# Reading nanobody mutations against a bacterial acetyltransferase

The target, a bacterial acetyltransferase: MLSYLRYIMKNIIEILDVYGFLGIIRLFRDKLFTILYFNNARIIRCPVYIRGKKKIVGCKNLTTGVNLRIDIIGKGVLKIGDNVQLNDYVHIGVVNSVIIEDNVLIASKVFITDHNHGKYKGEVQSNPLENPINRTLDNKAVLIKKNAWIGEYVSVMPGVTIGEGSVVGAMSVVTKDIPDYAIAVGSPAKVIKSFNFNTNNWK

The starting binder, a nanobody (VHH): QVQLVESGGGLVQAEGSLRLSCLVSGDIDSSYVIGWYRQAPGKQREFVARIFSEGDTEYADSVRGRFTISKDNSKKTLYLQMGSLQPEDTAVYYCRLISNRIYWGQGTQVTVSS

The site combines target strand residues, including V77, K79, S97, I99, E101 and L143, with loop residues such as K55, V57, K75, N96 and A141. At the start, the binder's CDR1 meets target V77 and K79, its CDR2 meets K55, V57 and K75, and its CDR3 reaches V77, N96, I99 and L143. Numbering is sequential along each chain and follows no antibody scheme.

All structures and effects described here are computed, not measured. Each design mutates the current lead, which is initially the starting nanobody.

## D29T, S99Q and N100Y

Problem: What happens when D29T in CDR1 joins S99Q and N100Y in CDR3?

Solution: The combination is predicted to be strongly deleterious and is dropped. In the lead, binder D29 forms a salt bridge with target K79, while binder S99 and N100 only graze the surface. Threonine cannot keep that charge pair, but the design has no reliable modelled pose, and no single mutation can be blamed.

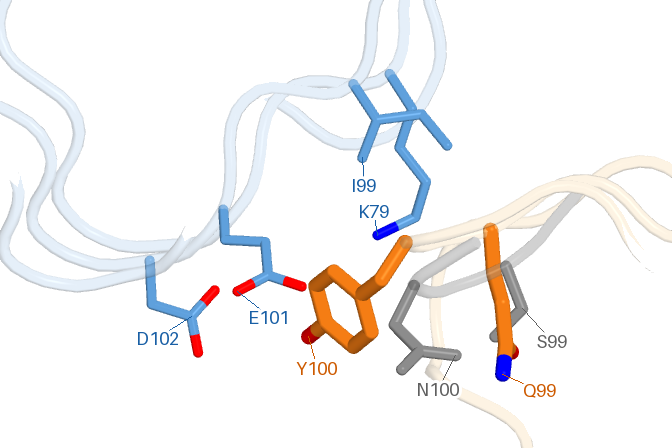
N100Y and S99Q are overlaid on the earlier pose, with old side chains gray, new ones orange, and target K79, I99 and E101 blue. Throughout, dashed lines are the polar contacts of just the one model drawn; the text counts only contacts that most of the models share.

## I102F

Problem: How does I102F in CDR3 affect the design?

Solution: It is predicted to improve binding and becomes the current lead. Isoleucine only brushes the target, whereas phenylalanine rests against target S97, I99, A141 and V142. The broad ring probably covers this largely nonpolar patch better. Binder E58 also gains a salt bridge to target K55, and binder R96 a hydrogen bond to target S97, although binder D29 and V33 lose some packing.

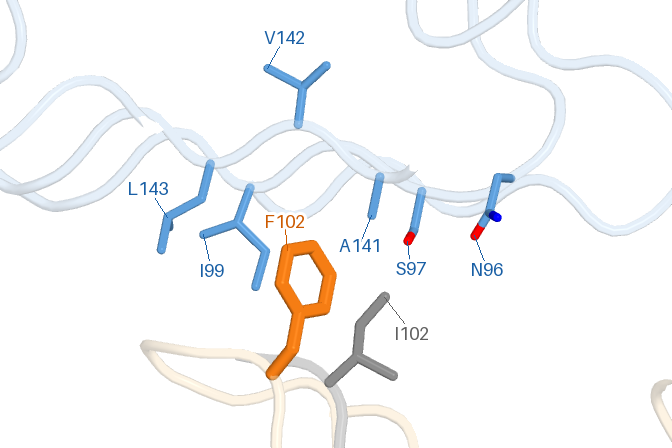
I102F is shown with target S97, I99, A141 and V142.

## V33I, E58Y and R101L

Problem: What follows from changing all three CDRs with V33I, E58Y and R101L?

Solution: The predicted effect is strongly negative, so the lead stands. Binder V33 makes only light contact, but binder E58 and R101 form salt bridges with target K55 and E101, respectively. Neither replacement is charged. With no dependable pose for the design, the cost of each mutation remains unknown.

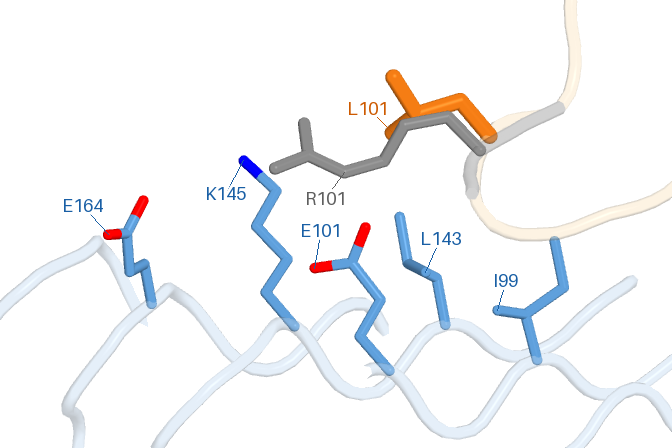
R101L is superimposed on the earlier pose near target E101, L143 and K145.

## Y32K, R96Y and S99T

Problem: How does Y32K in CDR1 fare together with R96Y and S99T in CDR3?

Solution: This set is computed to be highly unfavorable and is not kept. In the lead, binder Y32 skims target V57, binder R96 hydrogen-bonds to target S97, and the backbone of binder S99 bonds to target K79. The design cannot be placed with confidence, so which of these contacts survive is unclear.

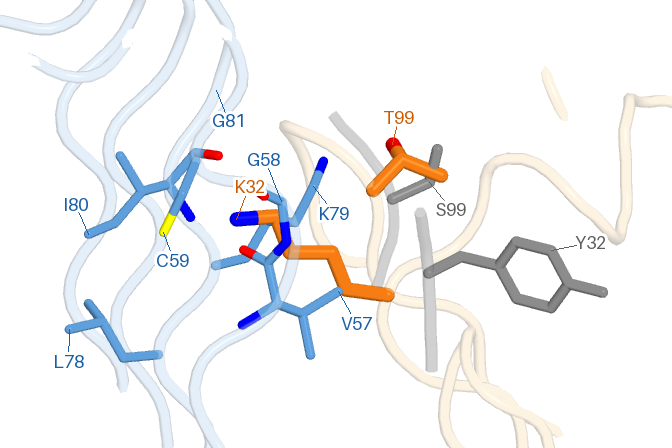
Y32K and S99T are overlaid on the earlier pose beside target V57, G58 and K79.

## S99W

Problem: What does a much larger side chain, S99W, do in CDR3?

Solution: The mutation is predicted to be neutral, and the lead keeps serine. The hydrogen bond to target K79 persists, as it comes from the binder's backbone. Tryptophan adds no steady contact, and the salt bridges from binder D29 to target K79 and from binder R101 to target E101 disappear. The contacts do not explain why those losses cost so little.

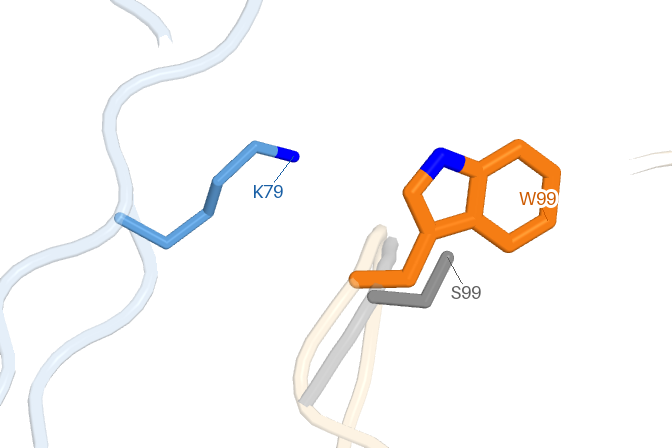
S99W is shown beside target K79.

## R101S

Problem: What is the effect of shortening a CDR3 side chain with R101S?

Solution: The change is predicted to be beneficial and is carried forward. Arginine lies against target E101, L143 and K145, pairing with the glutamate but bringing its positive charge close to the lysine. Serine only grazes the area, and binder F52 gains contact with target K55. Relief from repulsion and bulk may outweigh the lost salt bridge.

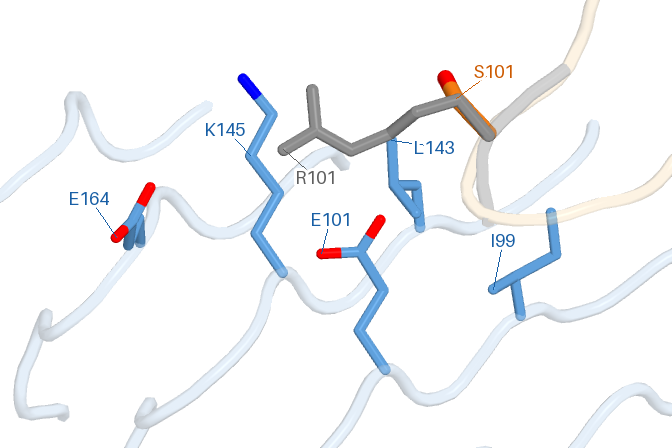
R101S is shown with target E101, L143 and K145.

## N100L

Problem: How does the design respond to N100L in CDR3?

Solution: N100L is predicted to impair binding severely and is discarded. The asparagine makes only glancing contact with target K79, I99, E101 and L143, yet leucine leaves the design without a trustworthy pose. Those contacts hardly explain the result. Asparagine may support the loop's shape, which would also fit the outcome of the design containing N100Y.

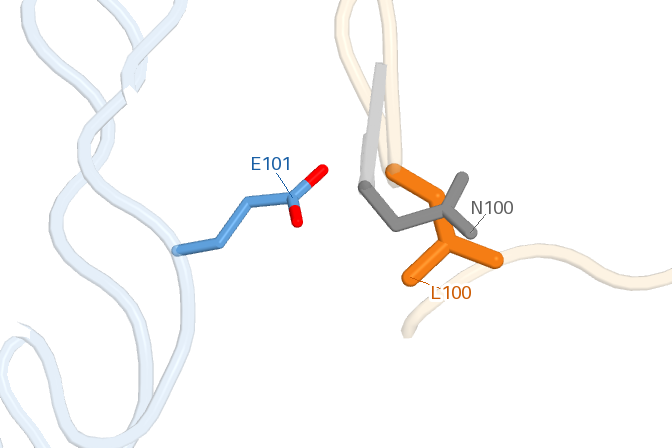
N100L is shown near target E101.

## S31T, I98V and S101A

Problem: What comes of three conservative mutations, S31T in CDR1 with I98V and S101A in CDR3?

Solution: Together they are computed to be very unfavorable, leaving the lead unchanged. Both binder serines sit lightly on the target, while binder I98 nestles against target V77 and I99. Valine could weaken that hydrophobic contact by being shorter, but no reliable pose emerges and its effect is not isolated.

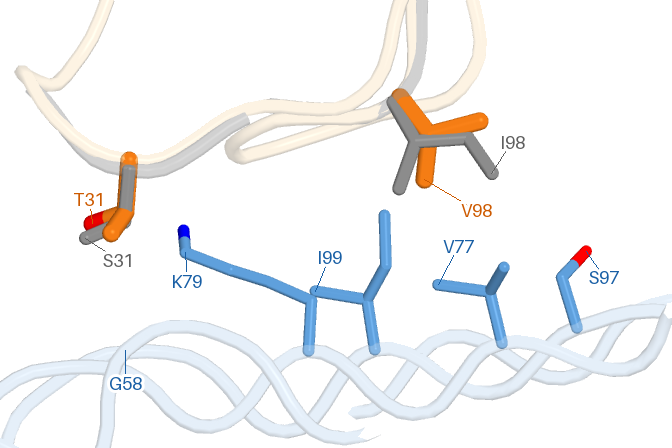
I98V and S31T are superimposed on the earlier pose with target G58, V77, K79 and I99.

## F102Y

Problem: What happens when F102Y adds a hydroxyl to the CDR3 ring?

Solution: The predicted effect is negative, so phenylalanine stays. In the lead it covers target S97, I99, A141, V142 and L143, and tyrosine retains only I99 and A141. Binder F52 and E58 also lose packing. The hydroxyl may be hard to accommodate on this patch, displacing the ring.

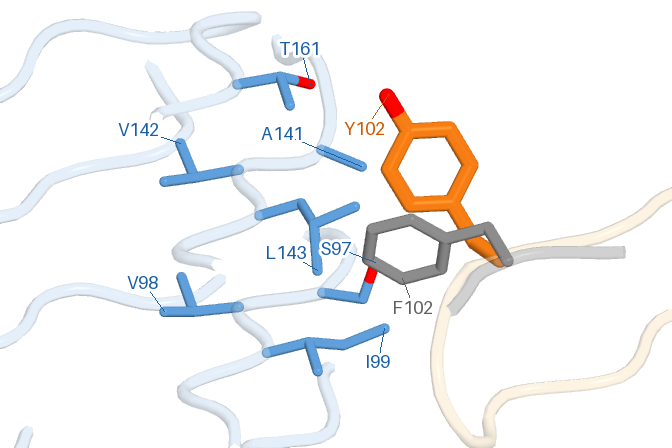
F102Y is shown with target S97, I99, A141, V142 and L143.

## F102L

Problem: How does an aliphatic side chain, F102L, compare at this CDR3 position?

Solution: Leucine is predicted to be deleterious and is not adopted. Of the ring's partners it keeps only target I99. Binder I98 gains contact with target K79, but binder F52 and E58 no longer press against target K55. Hydrophobicity alone seems insufficient without the ring's flat surface.

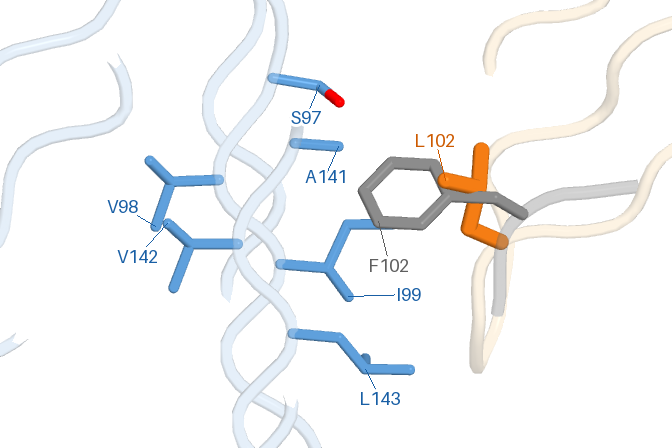
F102L is shown near target I99, A141 and L143.

## F102V

Problem: What does the small, branched side chain of F102V do?

Solution: It is computed to be unfavorable, and the lead is retained. Valine just brushes target S97, I99 and A141, probably because it is too short to span the patch. Binder D29 regains packing with target K79, but binder E58 loses its salt bridge to target K55.

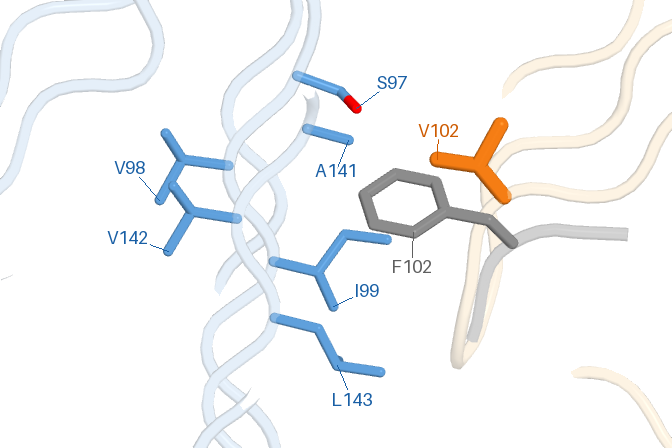
F102V is shown near target S97, I99 and A141.

## F102T

Problem: How does a polar residue of similar size to valine, F102T, fare?

Solution: Threonine is predicted to impair binding greatly and is set aside. It hydrogen-bonds to target S97 but gives up all of the ring's packing, and the bridge from binder E58 to target K55 is lost. A polar bond appears to be a poor trade for covering this nonpolar surface.

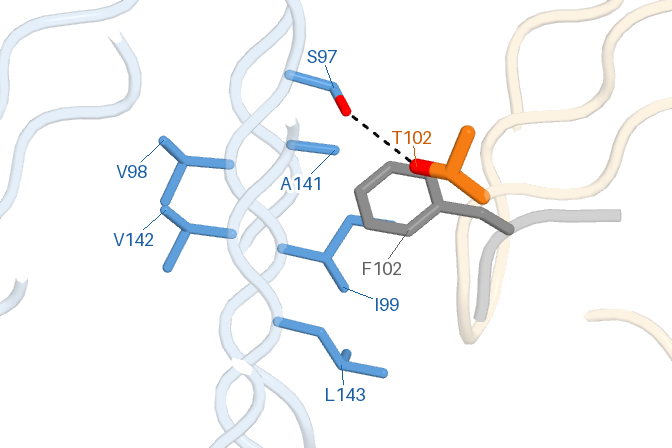
F102T is shown with target S97, I99 and A141.

## R96I

Problem: What results from R96I in CDR3?

Solution: The predicted effect is strongly negative, so arginine remains. Binder R96 donates a hydrogen bond to target S97, whereas isoleucine makes no lasting contact. The position probably needs a long side chain with a polar tip. The design containing R96Y is consistent with this, though it carries other mutations.

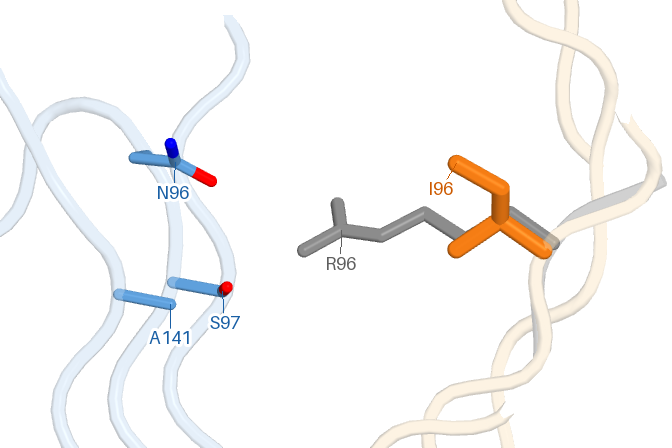
R96I is shown beside target N96, S97 and A141.

## S99E

Problem: What does introducing a negative charge with S99E do in CDR3?

Solution: It is predicted to be highly deleterious and is rejected. A salt bridge to target K79 replaces the backbone hydrogen bond. Despite some new contacts elsewhere, binder R96 loses its bond to target S97, and binder R50 and E58 lose packing with target K75 and K55, respectively. Tryptophan keeps the backbone bond and is tolerated, which suggests that loop placement matters more here than charge pairing.

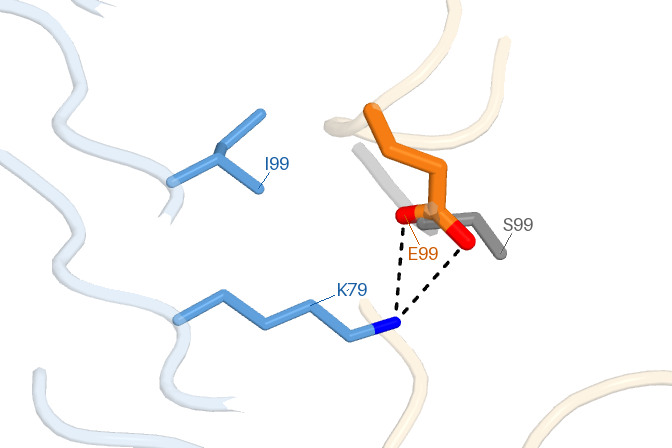
S99E is shown with target K79 and I99.

## F102I

Problem: What happens when F102I restores the starting residue, now alongside R101S?

Solution: The reversal is computed to be unfavorable, and phenylalanine is kept. Isoleucine holds on to target I99 alone. Binder D29 gains packing with target K79, but binder F52 loses it with target K55 and V77. The ring's wider coverage seems to matter with either arginine or serine next to it.

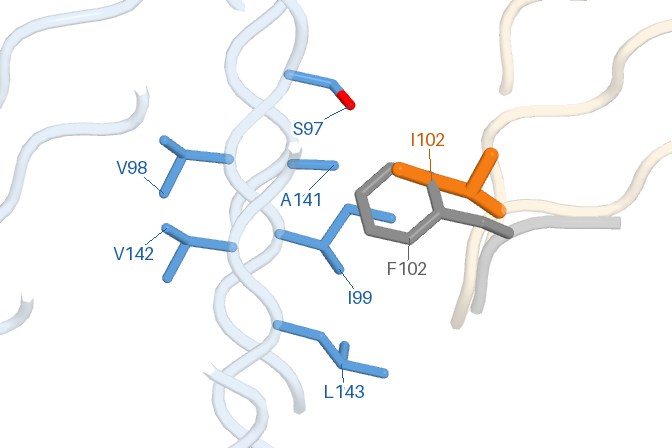
F102I is shown near target I99, A141 and L143.

## Y32H, R50Y and E58D

Problem: How does Y32H in CDR1 fare together with R50Y and E58D in CDR2?

Solution: The trio is predicted to improve binding and becomes the current lead. Binder R50 places a positive charge near target K55. Tyrosine instead hydrogen-bonds to that lysine, keeps the contacts with target K75 and adds packing against target V77. Binder D58 forms salt bridges with both lysines, where glutamate pairs only with K55, and the backbone of binder Y59 now bonds to target K75. Binder H32 merely grazes target V57, which Y32 does not steadily contact. A better charge match is a plausible cause, but no mutation can be credited alone.

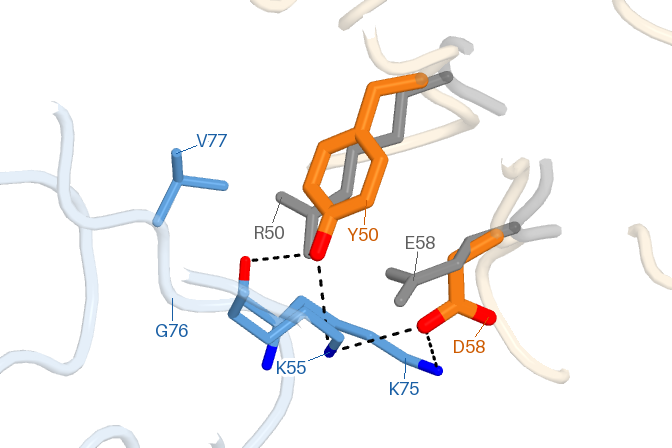
R50Y and E58D are shown with target K55, K75 and V77.

## The resulting nanobody

The best design overall carries Y32H, R50Y, E58D, R101S and I102F. Its modelled interface is confident, and it is predicted to bind far better than the starting nanobody.

Final sequence: QVQLVESGGGLVQAEGSLRLSCLVSGDIDSSHVIGWYRQAPGKQREFVAYIFSEGDTDYADSVRGRFTISKDNSKKTLYLQMGSLQPEDTAVYYCRLISNSFYWGQGTQVTVSS

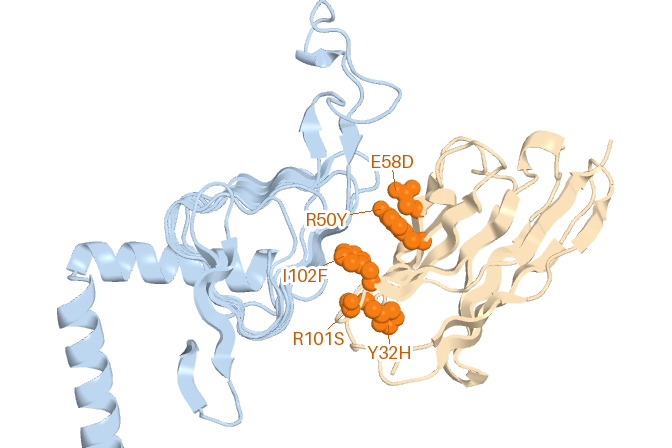
The final complex shows the target in pale blue and the binder in pale orange, with side chains that differ from the start as orange spheres.

## What this target wants from a binder

The predictions favor phenylalanine at binder position 102, spread over target S97, I99, A141, V142 and L143. Aliphatic residues and tyrosine do less well, and threonine does much worse. Nearby, they favor arginine at binder position 96 to reach target S97, asparagine over leucine at binder position 100, and serine over arginine at binder position 101, near target K145.

Around target K55 and K75, the favored arrangement is an uncharged aromatic hydrogen-bonder, binder Y50, beside an acid, binder D58, though these are tested only together and with H32. Binder V33, F52 and I98 supply hydrophobic contact around target V77, and binder D29 pairs with target K79, but none is varied alone.

The predictions argue against trading the backbone bond at binder position 99 for a glutamate salt bridge, against exchanging broad packing for a lone hydrogen bond, and against assuming that a residue in light contact is free to change.